# Redesigning a minibinder against a Bacteroidales cupin

The target was a cupin from Bacteroidales.

Target sequence: MKMIKFNEMATTNNPHGVDARKLHANNDVQVVHILLKPGESLKKHTTAVNVFFYVLEGEGIIEIGNEKQTATKDWLIDSPKEVPHCLYNESNADFRVLVVKTPSPTADQNRKAINTMLNK

Starting binder: GPPPPLSDDDEEDAALLQRLRRRLRRRRRNRAQGAAADYEDDYEDQIVEFYYRALLEALNSGENAAAVLLFV

Predicted starting complex, target first:
Amino acid sequence: MKMIKFNEMATTNNPHGVDARKLHANNDVQVVHILLKPGESLKKHTTAVNVFFYVLEGEGIIEIGNEKQTATKDWLIDSPKEVPHCLYNESNADFRVLVVKTPSPTADQNRKAINTMLNK
Amino acid sequence: GPPPPLSDDDEEDAALLQRLRRRLRRRRRNRAQGAAADYEDDYEDQIVEFYYRALLEALNSGENAAAVLLFV
Repeated sequence: MKMIKFNEMATTNNPHGVDARKLHANNDVQVVHILLKPGESLKKHTTAVNVFFYVLEGEGIIEIGNEKQTATKDWLIDSPKEVPHCLYNESNADFRVLVVKTPSPTADQNRKAINTMLNK
Repeated sequence: GPPPPLSDDDEEDAALLQRLRRRLRRRRRNRAQGAAADYEDDYEDQIVEFYYRALLEALNSGENAAAVLLFV
């Protein structure tokens, strides 16, 4: 039996500059634990695969396309591929979220995303 | 579909690494010349540096670059 505790996983540098930890990944699914301290955010971007967020702790604002809602513990938020999303913590407490991608993005999708960013 | 051939992946990853390196060098020159930095400039630097480090580490270790790139 493989058991993972999020705070025993190493943090990884990421494009948003926040505490991000990859808890689980295979071809079918990628699971990342995100901690947004007060004032931190996942900046607006799109993904090439479908995503959902699950709130573990705290209160944060989640924006999907033109829709914006406050989410708290135990909410699940669906974030369709190719629709812009961002998350931000305007509270004074930690906001913890799982980011789940299905399927895991491919190498080609990742290269394309980086190249698209660099073409700006 | 199936993964691309290994030689094609290596060429694409090397080209991407060079693009990232050129962007980082340009940003460093601009800062050294006293160009003003704002919030979006700092965010772009973080993104470019993140992808450069992740891709370089994958190439040096022989890992698939896709396995080391973080997405959210």

All structures and outcomes here were computed, and none was confirmed by experiment.

## Step 1: Y39→L/I47→Y

In the binder's second helix, Y39 hydrogen-bonded to target K43, while I47 rested against target P15 and M117. Replacing them with leucine and tyrosine left predicted binding about level, so the starting design remained the incumbent, the best so far.

L39 had no lasting contact, but Y47 kept both partners and added a hydrogen bond to target H16. The effects may have been small, or may have cancelled.

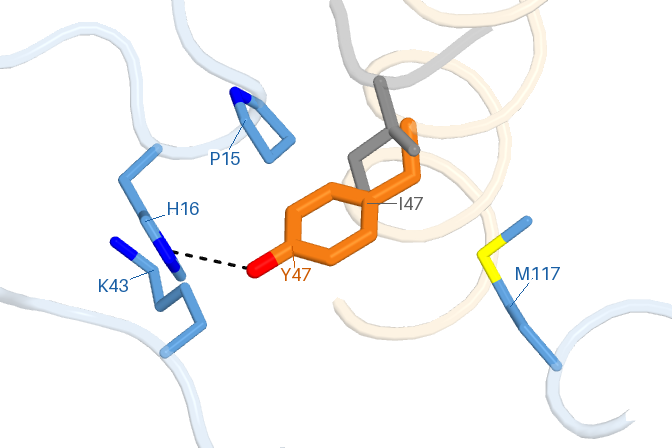
I47→Y beside target P15, H16, K43 and M117, with the old side chain gray, the new one orange and target residues blue. Only one of the repeated predictions is pictured each time, with dashes for its possible hydrogen bonds; the text goes by what most predictions agree on, which may be fewer bonds.

## Step 2: L16→F/A66→M

L16, in the binder's first helix, lay against target R111 and I114. A66, in its terminal loop, touched target A107. Enlarging both brought a large predicted loss.

The variant could not be placed reliably on the target. Either side chain may have been too bulky.

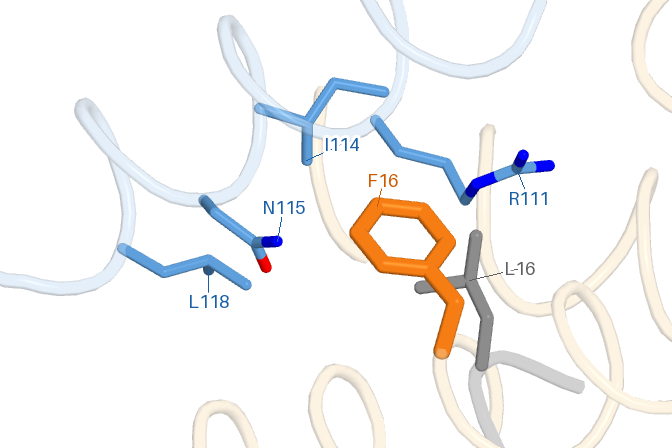
L16→F with target R111, I114, N115 and L118.

## Step 3: R19→E/I47→E

The binder's first-helix R19 hydrogen-bonded to target N115 and N119 and leaned on L118, while I47 covered target P15 and M117. With glutamate at both positions, the modelled interaction got weaker.

E19 kept only L118, and E47 only M117. Lost hydrogen bonds could explain this, as could a charge on a nonpolar patch.

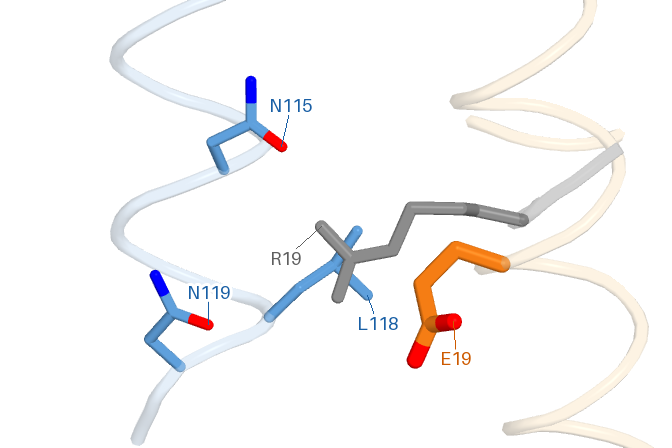
R19→E with target N115, L118 and N119.

## Step 4: L20→E/L70→V

These substitutions replaced two binder leucines: L20 in the first helix, against target L118, and L70 in the loop, against target T12 and V32. They were predicted to impair binding severely.

No dependable pose emerged. Charging one hydrophobic contact and shortening another could each have been costly.

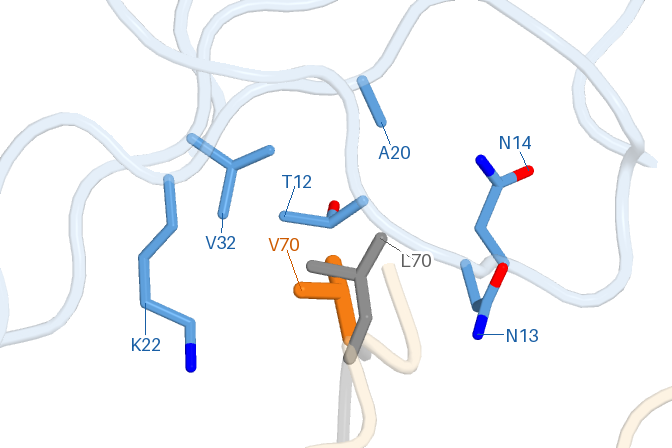
L70→V with target T12, N13, N14, A20, K22 and V32.

## Step 5: E12→D/Q46→N

The binder's first-helix E12 formed a salt bridge with target R111 but also sat near the like-charged D108. Q46, in the second helix, had no regular partner. Shortening both made little difference to the prediction, and the incumbent stayed.

D12 still touched R111 and neighboured D108, but lost the salt bridge, which was apparently dispensable. N46 stayed unengaged.

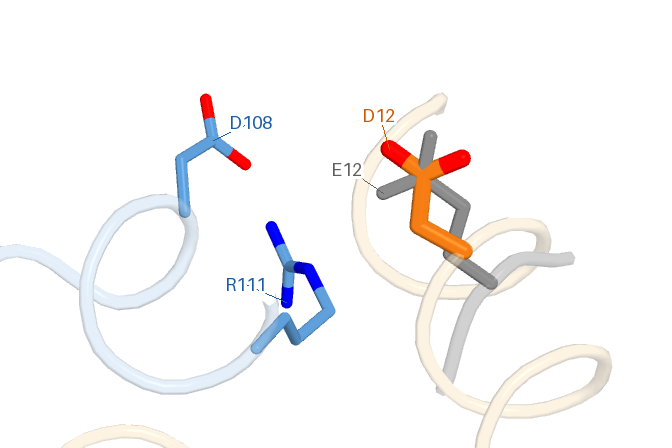
E12→D with target D108 and R111.

## Step 6: I47→T/F50→Y

Along the binder's second helix, I47 met target P15 and M117, and F50 covered target N13, N14 and P15. Threonine and tyrosine gave no clear predicted change and were not kept.

Both preserved those contacts, which probably explains the tolerance. Y50 also hydrogen-bonded to the backbone of target N13, without evident benefit.

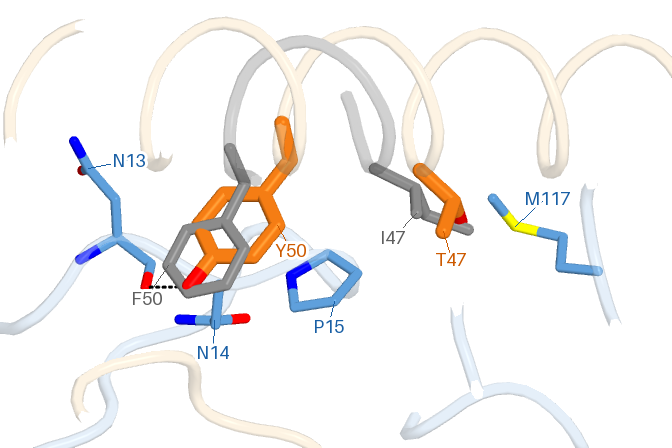
F50→Y and I47→T with target N13, N14, P15 and M117.

## Step 7: L16→G/Y39→L

Here the binder gave up the leucine touching target R111 and I114 and the tyrosine bonded to target K43. The modelled interaction became far weaker.

The pose was too uncertain to read. Since Y39→L was tolerated in step 1, suspicion fell on glycine, which removes the side chain and tends to destabilize helices.

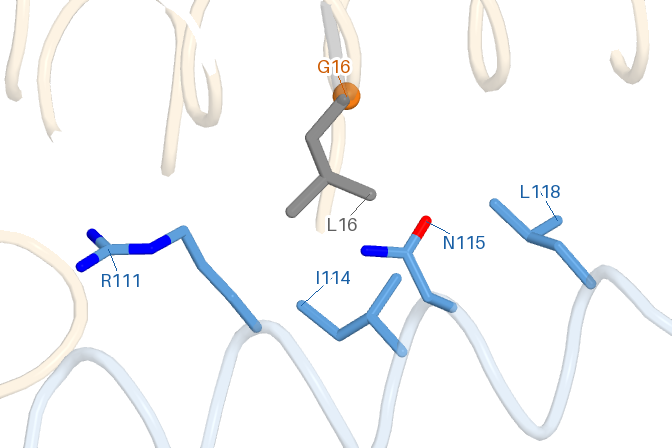
L16→G, overlaid on the incumbent's pose, with target R111, I114, N115 and L118.

## Step 8: L16→F/Y43→F

Phenylalanine replaced both binder L16, beside target R111 and I114, and the second helix's Y43, which touched target K43 and hydrogen-bonded to H16. The result was a steep predicted loss.

Again there was no trustworthy pose. Every change to L16 had fared badly, suggesting a need for leucine's size and shape, though none was tested alone.

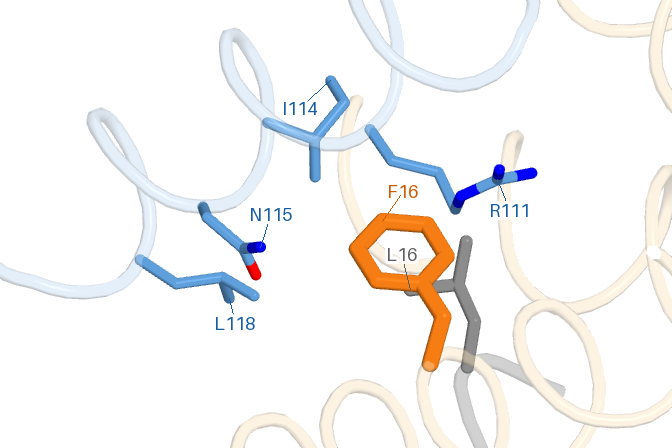
L16→F with target R111, I114, N115 and L118.

## Step 9: I47→M/F71→I

Binder I47 sat on target P15 and M117. In the loop, F71 touched target N110 and hydrogen-bonded through its backbone to K101. Methionine and isoleucine gave a predicted gain, and this variant became the incumbent.

M47 kept the same partners, while I71 retained its contacts and also reached target I114. New backbone hydrogen bonds linked binder L69 to target N110 and binder D9 to target R111. The smaller, branched I71 may have seated the loop better, but M47 could share the credit.

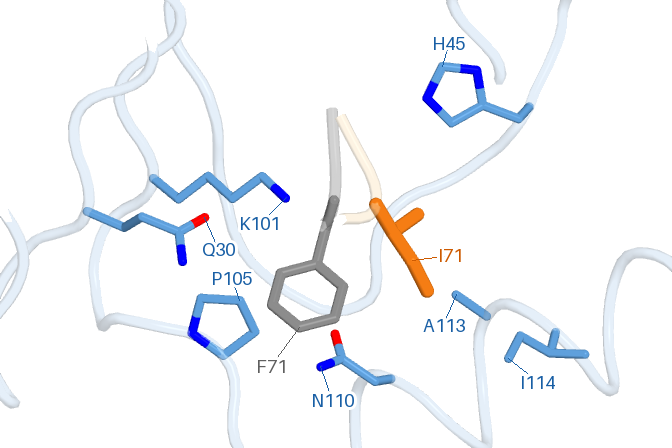
F71→I with target Q30, H45, K101, P105, N110, A113 and I114.

## Step 10: D13→I/E44→A

In the binder's first helix, D13 made a salt bridge with target R111. In the second, E44 grazed target M117 and K120. Making both nonpolar was predicted to impair binding sharply.

I13 still touched R111 but could not pair with its charge, A44 lost contact, and binder D9's backbone bond disappeared. Losing polar support around the arginine was a plausible cause.

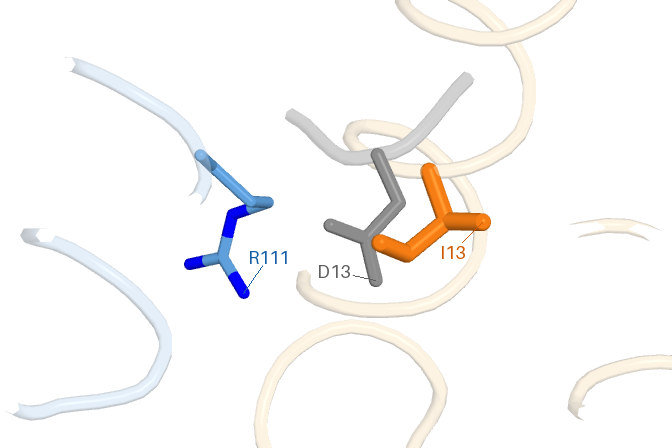
D13→I with target R111.

## Step 11: V48→F/A66→E

Binder V48, in the second helix, only brushed target M117 and L118. A66 now touched target A107 and R111 and made a backbone hydrogen bond to N110. Phenylalanine and glutamate produced a predicted loss.

F48 engaged M117 and L118 more fully, but E66 kept only A107. Binder Y51 lost target M117, and binder D9 and R23 lost hydrogen bonds. The larger side chains may have nudged the binder out of position.

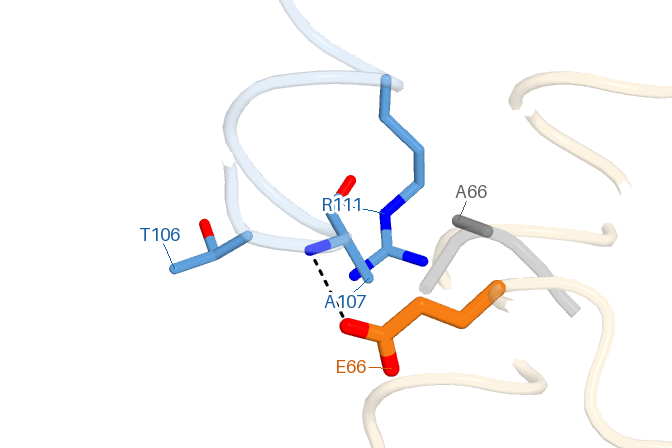
A66→E with target T106, A107 and R111.

## Step 12: D13→N/E44→L

Binder D13, salt-bridged to target R111, became asparagine, and E44, at the edge of target M117 and K120, became leucine. Predicted binding held roughly steady, and the incumbent stood.

Binder N13 hydrogen-bonded to R111, and L44 settled against M117. D9's backbone bond vanished here too, so its loss alone hardly explained step 10. A polar residue at 13, a long side chain at 44, or both seemed to matter more.

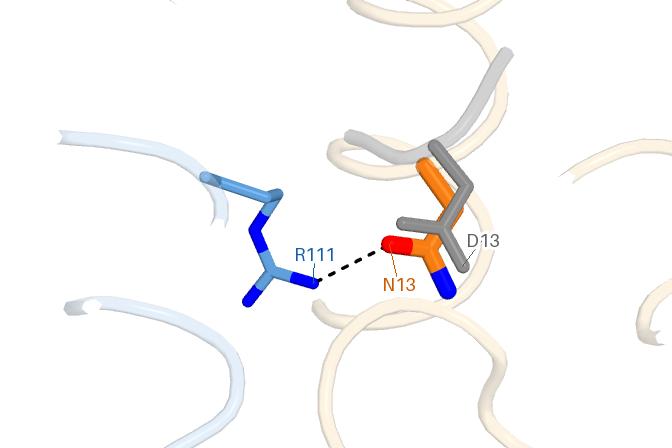
D13→N with target R111.

## Step 13: Y51→N/I71→E

The binder's second-helix Y51 spanned target P15, I114 and M117, while I71 touched target N110 and I114 and bonded to K101. These polar substitutions weakened the modelled interaction.

N51 reached only I114. E71 made just glancing contacts, and the backbone bonds from binder positions 69 and 71 were gone. Both substitutions probably uncovered hydrophobic surface.

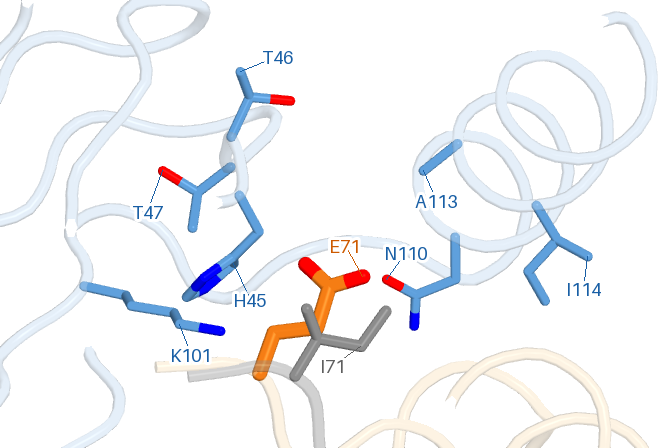
I71→E with target H45, T46, T47, K101, N110, A113 and I114.

## Step 14: A66→D/I71→H

Both substitutions fell in the binder's loop, where A66 met target A107, N110 and R111, and I71 met target K101, N110 and I114. They were predicted to impair binding.

D66 retained only A107. H71 kept the K101 bond but traded N110 and I114 for target H45, A113 and a hydrogen bond to the T46 backbone. Binder L70 also lost target V32, suggesting a less favorably seated loop.

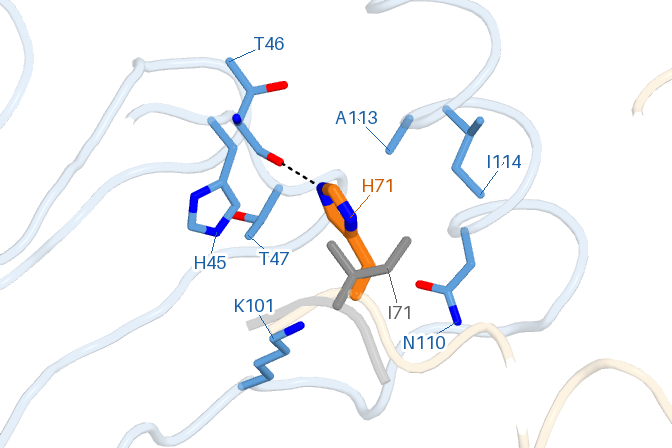
I71→H with target H45, T46, T47, K101, N110, A113 and I114.

## Step 15: Y51→E/A66→L

Glutamate replaced binder Y51, which covered target P15, I114 and M117, and leucine replaced A66, next to target A107, N110 and R111. A large predicted loss followed.

No convincing pose was found. A charge on that hydrophobic patch was one suspect. Crowding was another, since every larger residue at 66 had accompanied a loss.

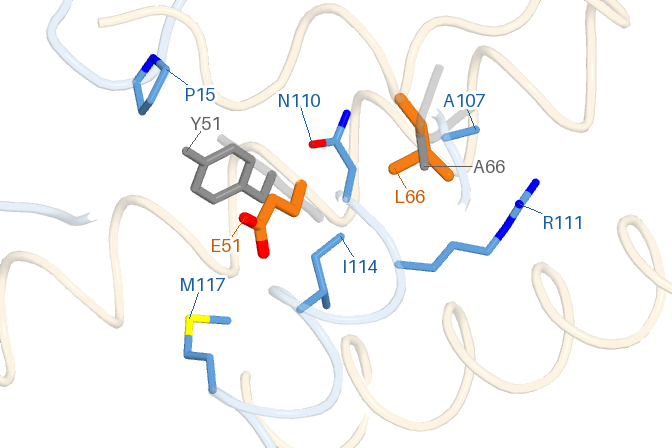
A66→L and Y51→E with target P15, A107, N110, R111, I114 and M117.

## Step 16: E12→A/Y43→D

Binder E12 still paired with target R111 close to the acidic D108, and Y43 now touched only target K43. With alanine and aspartate, the modelled interaction got stronger, making this the new incumbent.

A12 kept contact with R111 without the like-charge pairing. D43 stayed against K43, which binder M47 now touched and Q46 hydrogen-bonded to, although binder R23 lost its bond to the target L118 backbone. Less repulsion near D108 and a smaller, acidic neighbour for K43 may both have helped.

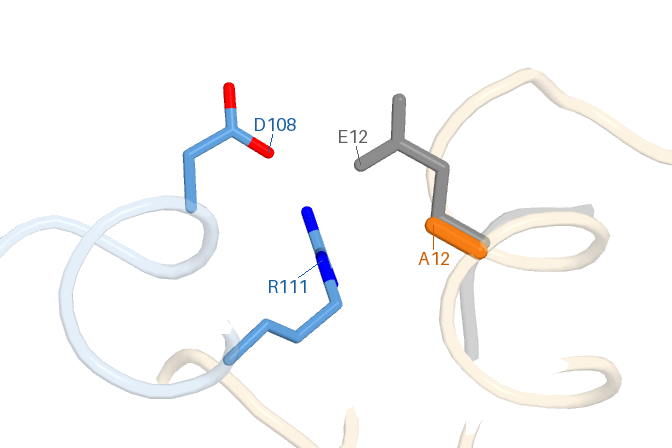
E12→A with target D108 and R111.

## Step 17: A12→T/M47→A

Binder A12 touched target R111, and M47 bridged target P15, K43 and M117. Threonine and alanine made the modelled interaction much weaker.

T12 kept its contact, but A47 scarcely reached P15 and M117. Binder Q46 lost target K43, and V48 lost target M117. A gap left at 47 was the likelier cause, though threonine's poorer fit to helices may have contributed.

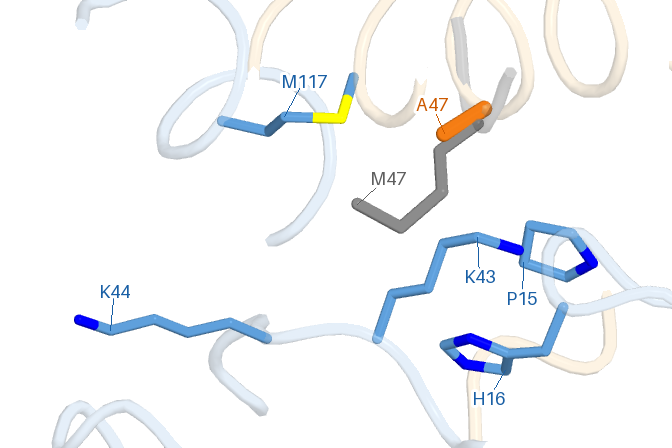
M47→A with target P15, H16, K43, K44 and M117.

## Step 18: A54→E/V72→I

Binder A54, in the second helix, had no consistent contact. The terminal V72 nestled among target H16, I34, L42 and V99, with backbone hydrogen bonds to H45 and H85. Glutamate and isoleucine left the prediction essentially unchanged, and the incumbent stayed.

E54 merely skimmed target N13. I72 kept valine's contacts and added target N14, so the pocket seemed to have room for an extra carbon.

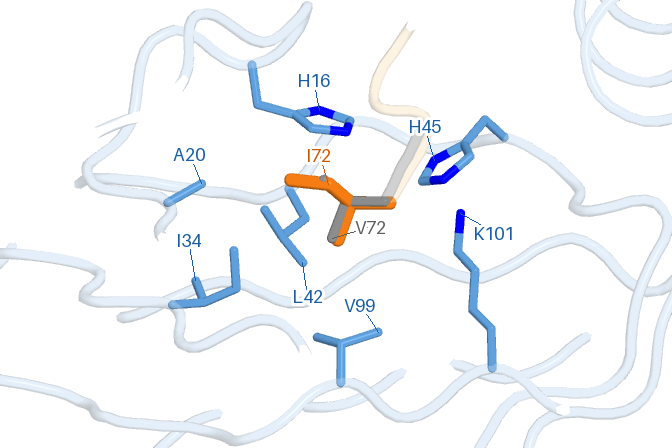
V72→I with target H16, A20, I34, L42, H45, V99 and K101.

## The final design

The best design came from step 16 and carried E12→A/Y43→D/I47→M/F71→I. It was predicted to bind far better than the start, with a confidently modelled interface.

Final binder: GPPPPLSDDDEADAALLQRLRRRLRRRRRNRAQGAAADYEDDDEDQMVEFYYRALLEALNSGENAAAVLLIV

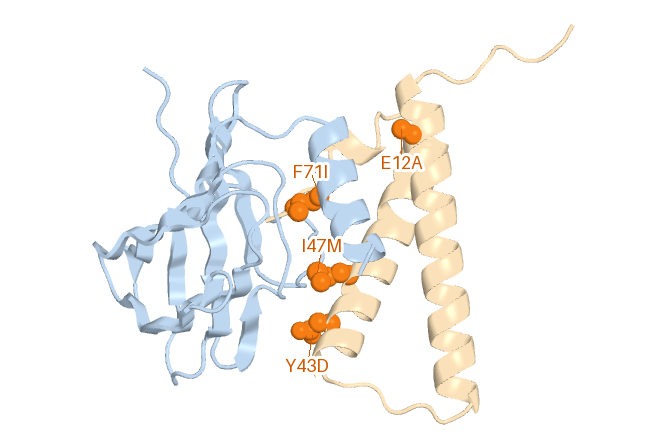
The final complex, with the target pale blue, the binder pale orange and side chains that differ from the start as orange spheres.

## What this target wants

Substitutions always came in pairs, so these preferences are inferences.

Along the target helix from D108 to N119, the predictions favored keeping binder L16 and L20 on I114 and L118, with R19 bonding to the asparagines. They favored a polar partner for target R111 at binder position 13, and alanine at 12, near target D108.

Over target P15 and M117, they favored methionine at binder position 47, an aromatic ring at 50 and tyrosine at 51. Aspartate at 43 suited target K43, and a long side chain at 44 looked safest.

In the binder's loop, they favored a small A66, L70, isoleucine at 71 and valine or isoleucine at 72, with backbone hydrogen bonds to target H45, H85, K101 and N110 intact.

The predictions argued against resizing binder L16, enlarging A66, trimming 47 to alanine, or putting charges at the hydrophobic positions 20, 47, 51 and 71.